# Nanobody replacements against a HigA family antidote protein

The target is a bacterial addiction module antidote protein of the HigA family.

Target sequence: MRLPTHRAPTSPGEMLKEEFLEPFELTQAELSRRMRVTPRVVNEICQGKRAITPRTAILLSDVLGTQPDFWLHCRLKWDLWHEYKRMKRKIA

Starting nanobody, numbered sequentially along the chain: EVQLVESGGGLVQAGESLRLSCAASGSVSDGEGMGWYRQPPGKQREGVAAITSGGRALYAESVKGRFAISKANAKNTVYLQMNSLRPEDTAVYYCKVNAPPDPYWGQGTQVTVSS

A model of the two together, with the target as the first chain:
Amino acid sequence: MRLPTHRAPTSPGEMLKEEFLEPFELTQAELSRRMRVTPRVVNEICQGKRAITPRTAILLSDVLGTQPDFWLHCRLKWDLWHEYKRMKRKIA
Amino acid sequence: EVQLVESGGGLVQAGESLRLSCAASGSVSDGEGMGWYRQPPGKQREGVAAITSGGRALYAESVKGRFAISKANAKNTVYLQMNSLRPEDTAVYYCKVNAPPDPYWGQGTQVTVSS
């Protein structure tokens, strides 16, 4: 997978909402219950206010049918794109 | 690259069963999460089921108890057993592999359930 050159990649929160929660009609409250975390954790991930950690990547994956590295790569791609942009460097 | 080969779609009568399969090949680990989504006529794509290599499954509420997802990890193949089919199950069914950093989608297979 290559970094987009001119537009941001899908954020982890956007991926969670649009590819998993909405299509499965799974509420943030229900996801948090299945993960055994507070609803605040899920809400903040969806809003982009909380980074996905290895722990939450594992918990998400147990519920959503993913491997944890899927989420960590989403975060990596998002963070790297924004850091390149912030540093005013050419995105390869 | 990742290639997804779907099979098993077709036309059936209400109450009948179908089994879909989807094999992933190429640059994909044998433990990747896989799933099925569907797009009914004139509607947005919706989730159907997803499964990890460990066998944990997520189902849409509308299919619980009628559909069963399973995965043969060594073959990177996901199956969807669809029982007690209803006309509202009519859709193009898409296989998905949740491979980092972005998911891969199959071309889709048509399932049509007539009353």

All structures and effects on binding here are computed, and none has been tested by experiment.

## CDR2 and CDR3 contacts

Candidate 1 combines p.Arg56Phe with p.Pro101Val and is predicted to be strongly deleterious. In the starting binder, CDR2 residue Arg56 rests against target Asp62, and CDR3 residue Pro101 meets target Met1 and Lys77. The candidate cannot be placed reliably on the target, so its contacts are unknown. An aromatic ring may be a poor neighbour for the acidic Asp62, but the two replacements cannot be judged separately.

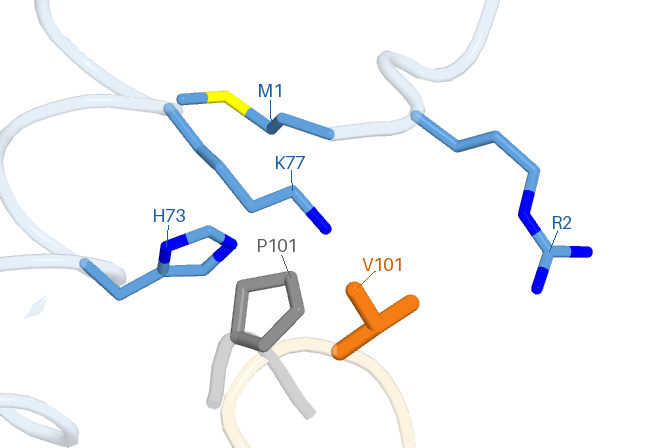
The p.Pro101Val site, with the old side chain in gray, the new one in orange, and target Met1, Arg2, His73 and Lys77 in blue. Dashes in these pictures mark polar contacts in a single prediction; the text counts only contacts that most of the models share.

With p.Gly31Asp, p.Gly33Ala, p.Pro100Lys and p.Pro101Ser, the modelled interface of candidate 2 deteriorates sharply. In the original CDR1, the Gly31 backbone hydrogen-bonds to target Gln67, and Gly33 grazes target Gly65 to Gln67. Binder Pro100 lies against target Asp69, Phe70 and His73. No dependable complex emerges. Removing two glycines and two prolines could reshape both loops, and the starting design stays in place.

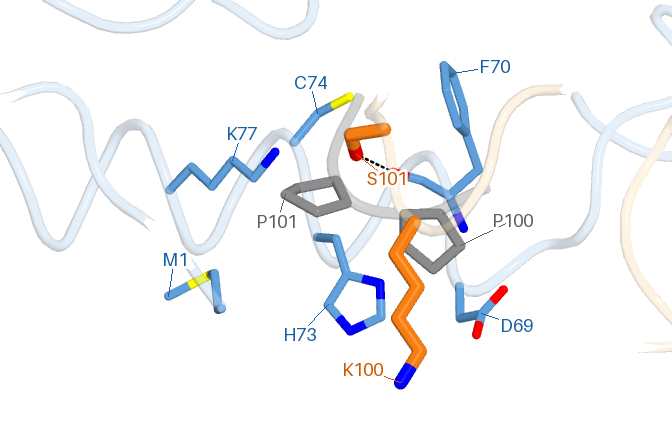
The replacements p.Pro101Ser and p.Pro100Lys, with target Met1, Asp69, Phe70, His73, Cys74 and Lys77.

Candidate 3, carrying p.Thr52Asn and p.Pro101Ala, is predicted to be beneficial. Binder Thr52 simply rested on target Gly65 and Thr66. Asn52 extends that contact to Gln67, hydrogen-bonds to the Thr66 backbone and pairs its own backbone with that of Gly65. An amide, able to donate and accept hydrogen bonds, plausibly suits this exposed stretch of main chain. Binder Ala101 only brushes target Thr10 and Lys77.

Elsewhere, binder Glu61 gains a salt bridge to target Arg34, binder Pro100 reaches target Cys74, and binder Glu32 no longer crowds the like charge of target Asp69. Binder Asn98 loses its packing against target Phe20 and Thr66. The credit cannot be divided, and both replacements enter the best design so far.

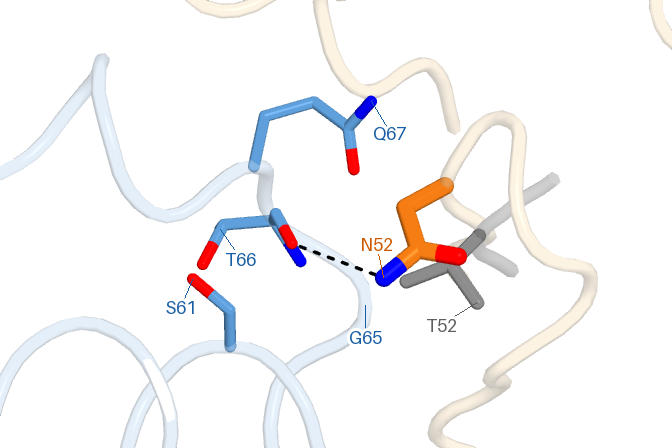
The p.Thr52Asn site beside target Ser61, Gly65, Thr66 and Gln67.

## CDR2 and its surroundings

In candidate 4, p.Ile51Ala is predicted to be deleterious. Either binder residue makes only glancing contact with target Gly65, so the contacts do not explain the loss. Isoleucine may instead support CDR2 from within the nanobody, and it is retained.

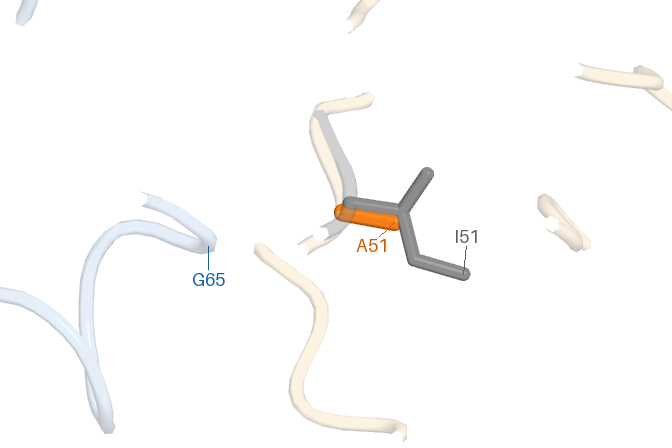
The p.Ile51Ala site with target Gly65.

Candidate 5 pairs p.Asn52Lys with p.Leu58Met, and the modelled interface deteriorates severely. The replacements remove the binder's amide beside target Gly65 and Thr66, along with the leucine that sits against target Phe24 and Leu64. The resulting binding mode is uncertain. Both new side chains are long and flexible, and either might fit poorly where a compact one served.

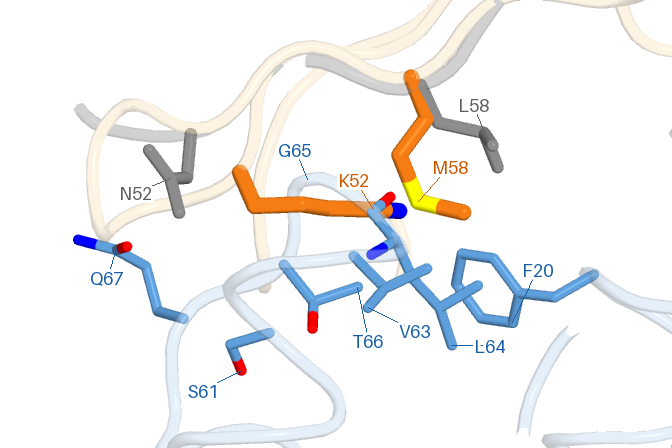
The replacements p.Asn52Lys and p.Leu58Met, overlaid on the earlier design's pose, with target Phe20 and Ser61 to Gln67.

On its own, p.Arg56Trp in candidate 6 is predicted to be strongly deleterious. Binder Trp56 lies against target Asp62 just as arginine did, so a lost contact is not the explanation. A bulky, uncharged ring probably complements the carboxylate poorly, which would also fit the phenylalanine of candidate 1.

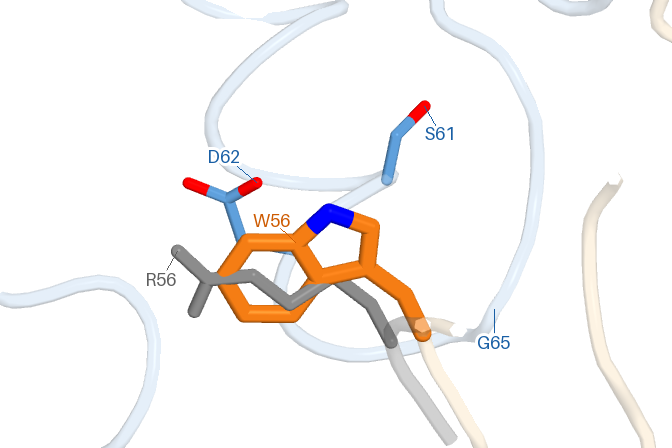
The p.Arg56Trp site with target Ser61, Asp62 and Gly65.

The modelled interface deteriorates markedly in candidate 7, which has p.Ile51Leu and p.Leu58Tyr. Binder Ile51 had little contact with the target, whereas Leu58 met the hydrophobic pair of target Phe24 and Leu64. No trustworthy arrangement is found for the candidate. Tyrosine may be too large there, although the change at position 51 could also contribute.

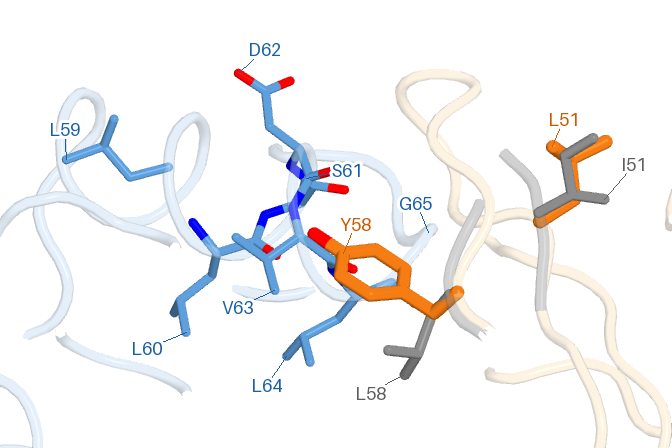
The replacements p.Leu58Tyr and p.Ile51Leu, overlaid on the earlier design's pose, with target Leu59 to Gly65.

Candidate 8 makes only p.Leu58Ile, which is predicted to be strongly deleterious. Binder Ile58 still contacts target Phe24 and Leu64. Isoleucine matches leucine in size and hydrophobic character but branches closer to the backbone, suggesting that this patch demands a particular shape. Leu58 stays.

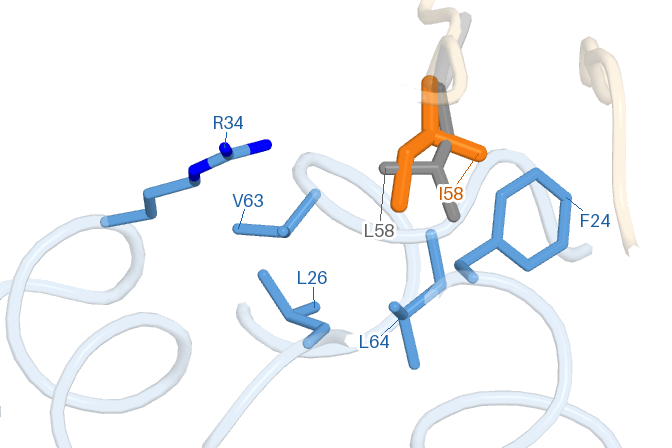
The p.Leu58Ile site among target Phe24, Leu26, Arg34, Val63 and Leu64.

Next door, p.Tyr59Asn in candidate 9 is predicted to be deleterious. Binder residue 59 only skims target Phe24 before and after, leaving the result unexplained by contacts. The tyrosine may help hold the strand that presents Leu58.

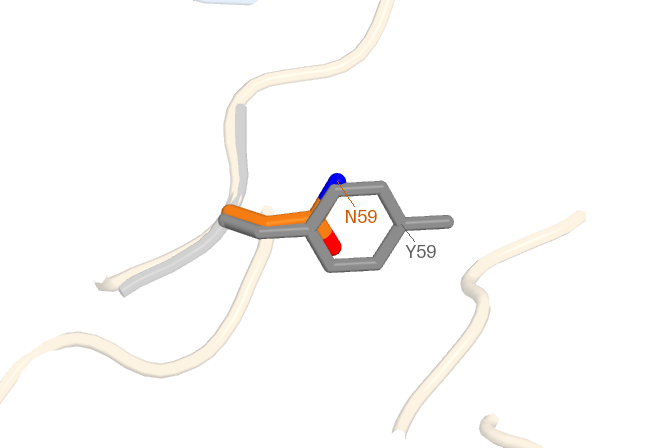
The p.Tyr59Asn site, with no target residue close enough to be drawn.

For candidate 10, with p.Gly33Ala and p.Ser53Pro, the modelled interface deteriorates greatly. Binder Gly33 lay at the edge of target Gly65 and Gln67, and binder Ser53 hydrogen-bonded to Gln67. The new complex is too uncertain to read. Proline lacks serine's hydroxyl and constrains the backbone, while alanine adds bulk where space may be scarce. Candidate 3 remains the best design so far.

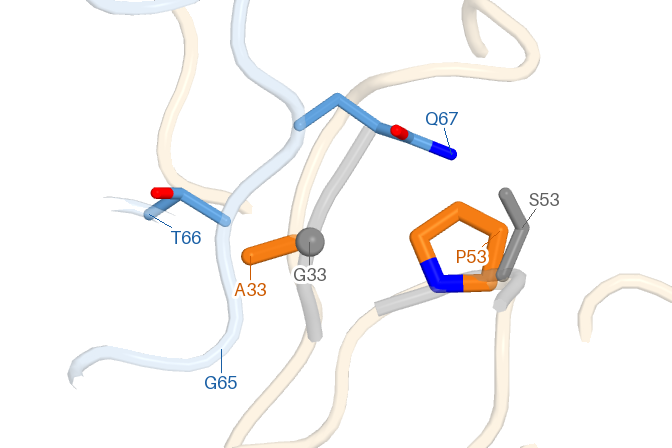
The replacements p.Gly33Ala and p.Ser53Pro near target Gly65, Thr66 and Gln67.

## CDR3 beside target Phe70 and His73

Candidate 11 introduces p.Pro100Gly, and the modelled interface improves. Binder Pro100 pressed against target Phe70, His73 and Cys74, while glycine only grazes the first two. However, binder Ala101 now settles against His73 and Cys74, and binder Asn52 gains a hydrogen bond to the backbone of target Ser61. Removing the proline's constraint may let neighbouring residues seat better. Gly100 is carried forward.

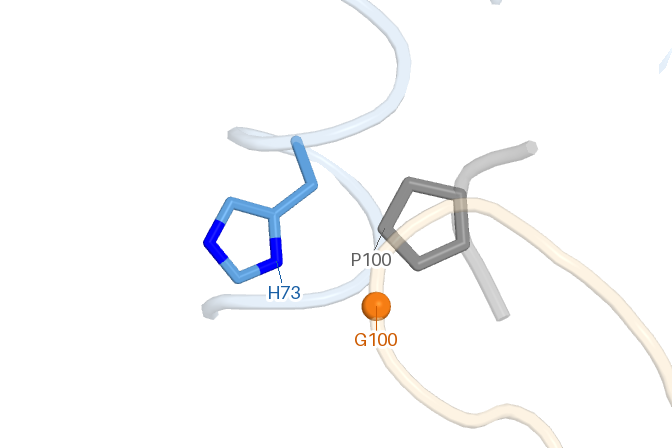
The p.Pro100Gly site near target His73, with the old binder overlaid on the new pose.

Together, p.Gly54Leu and p.Asn98Met in candidate 12 are predicted to be neutral. Binder position 54 has no consistent target contact in either form. Binder Met98 keeps asparagine's contact with target Phe70 and adds Phe20, as suits a flexible hydrophobic side chain. The binder also gains a hydrogen bond from the Ser53 backbone to target Gln67, and contact between Pro103 and target Glu19. These additions bring no clear predicted advantage, and neither replacement is kept.

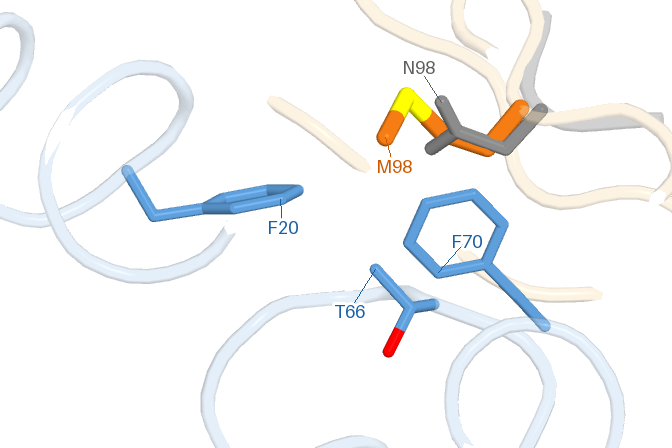
The p.Asn98Met site with target Phe20, Thr66 and Phe70.

## CDR1 and the neighbouring loops

Candidate 13 carries p.Gly31Asp, and the modelled interface is essentially unchanged in quality. Binder Gly31 by now only brushes target Gln67, and aspartate brings a negative charge near target Asp69. Any repulsion seems to matter little at this margin, so the replacement alone is unlikely to explain candidate 2. It is not adopted.

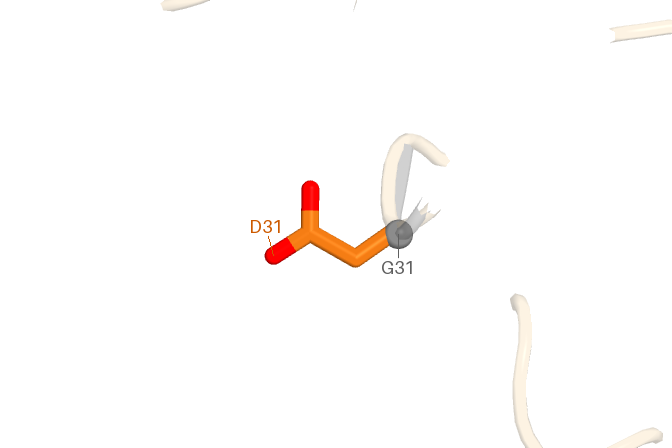
The p.Gly31Asp site, with no target residue near enough to be shown.

A large deterioration of the modelled interface follows p.Gly33Ile and p.Leu58Ile in candidate 14. Binder Gly33 bordered target Gly65 and Gln67, and Leu58 lay against target Phe24 and Leu64, but the candidate has no reliable placement. Since p.Leu58Ile was already costly alone, this says little about position 33.

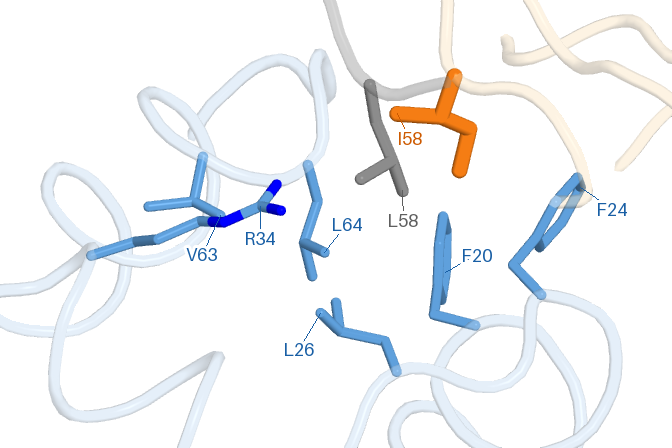
The p.Leu58Ile site with target Phe20, Phe24, Leu26, Arg34, Val63 and Leu64.

Candidate 15 combines p.Glu32Asp, p.Arg56Asn, p.Gly100Lys and p.Pro103Leu, and is predicted to be beneficial. The binder's shorter Asp32 hydrogen-bonds to target Gln67, which glutamate scarcely reached. Asn56 stays against target Asp62 but gives up the salt bridge that Arg56 makes in the best design so far, so a positive charge appears dispensable there.

In CDR3, Lys100 rests on target His73. Where Pro103 only skimmed target Met15, Leu103 contacts Met15, Glu19 and Phe70, plausibly filling a largely hydrophobic patch. Target Glu19 also switches its salt bridge from binder Lys96 to Arg45. No replacement is isolated, and all four are carried forward.

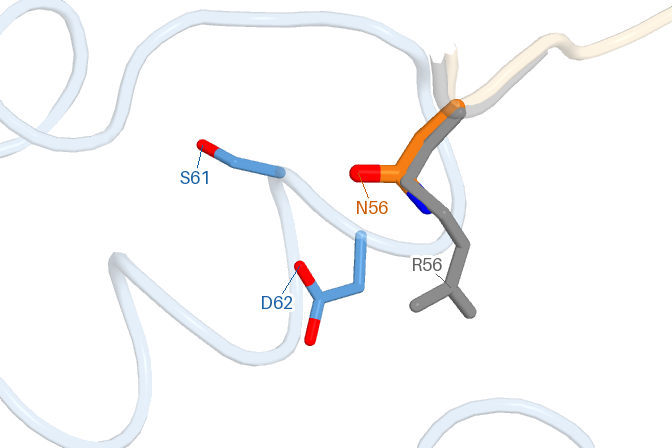
The p.Arg56Asn site beside target Ser61 and Asp62.

With p.Lys100Gly and p.Ala101Ser, candidate 16 is predicted to be neutral. Binder position 100 returns to light contact with target Phe70 and His73. Binder Ser101 keeps alanine's contacts with target His73 and Cys74 but loses Lys77. The lysine therefore seems inessential, and neither replacement is adopted.

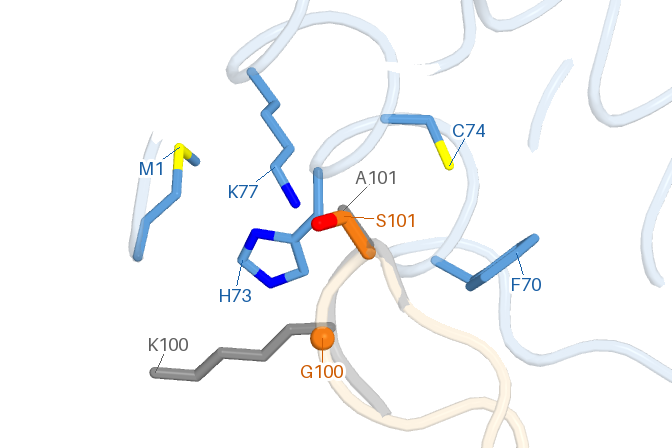
The replacements p.Ala101Ser and p.Lys100Gly, with target Met1, Phe70, His73, Cys74 and Lys77.

## The complex as a whole

Candidate 15 is the best overall, with a confidently modelled interface predicted to be far better than the starting one. It differs from the start by p.Glu32Asp, p.Thr52Asn, p.Arg56Asn, p.Pro100Lys, p.Pro101Ala and p.Pro103Leu.

Its sequence: EVQLVESGGGLVQAGESLRLSCAASGSVSDGDGMGWYRQPPGKQREGVAAINSGGNALYAESVKGRFAISKANAKNTVYLQMNSLRPEDTAVYYCKVNAKADLYWGQGTQVTVSS

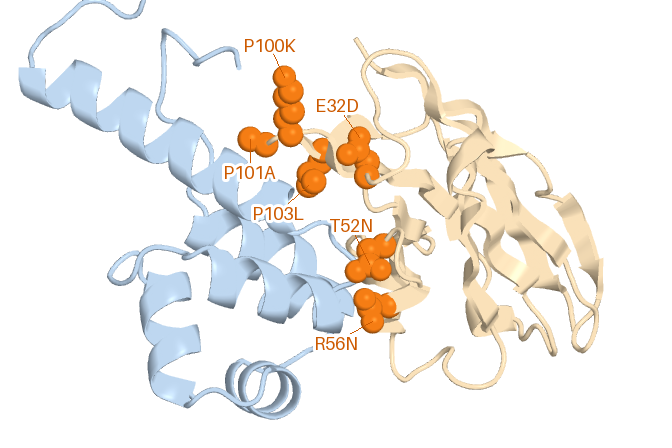
The final complex, with the target in pale blue, the binder in pale orange and side chains that differ from the start as orange spheres.

The predictions favor compact polar binder residues along target Ser61 to Gln67: Asn52 for backbone hydrogen bonds, Asp32 facing Gln67 and Asn56 beside Asp62. These all arrived with other replacements, so their individual worth is uncertain. At target Phe24 and Leu64, the predictions favor leucine at binder position 58, where even isoleucine is costly.

In CDR3, the favored design has a small residue at 101 against target His73 and Cys74, Asp102 paired with target Lys77, and hydrophobic Leu103 on target Met15 and Phe70. Position 100 accepts glycine or lysine, and glycine is preferred to proline. The binder framework also contributes, though these positions are never varied: Tyr37 and Gly47 meet target Glu19, Pro23 and Phe24 between them, while Arg45 and Glu61 form salt bridges with target Glu19 and Arg34.

The predictions argue against bulky aromatics at binder position 56 and against trimming Ile51 or Tyr59, despite their slight target contact. Keeping Gly33 and Ser53 is also prudent, although they are only ever replaced in combinations.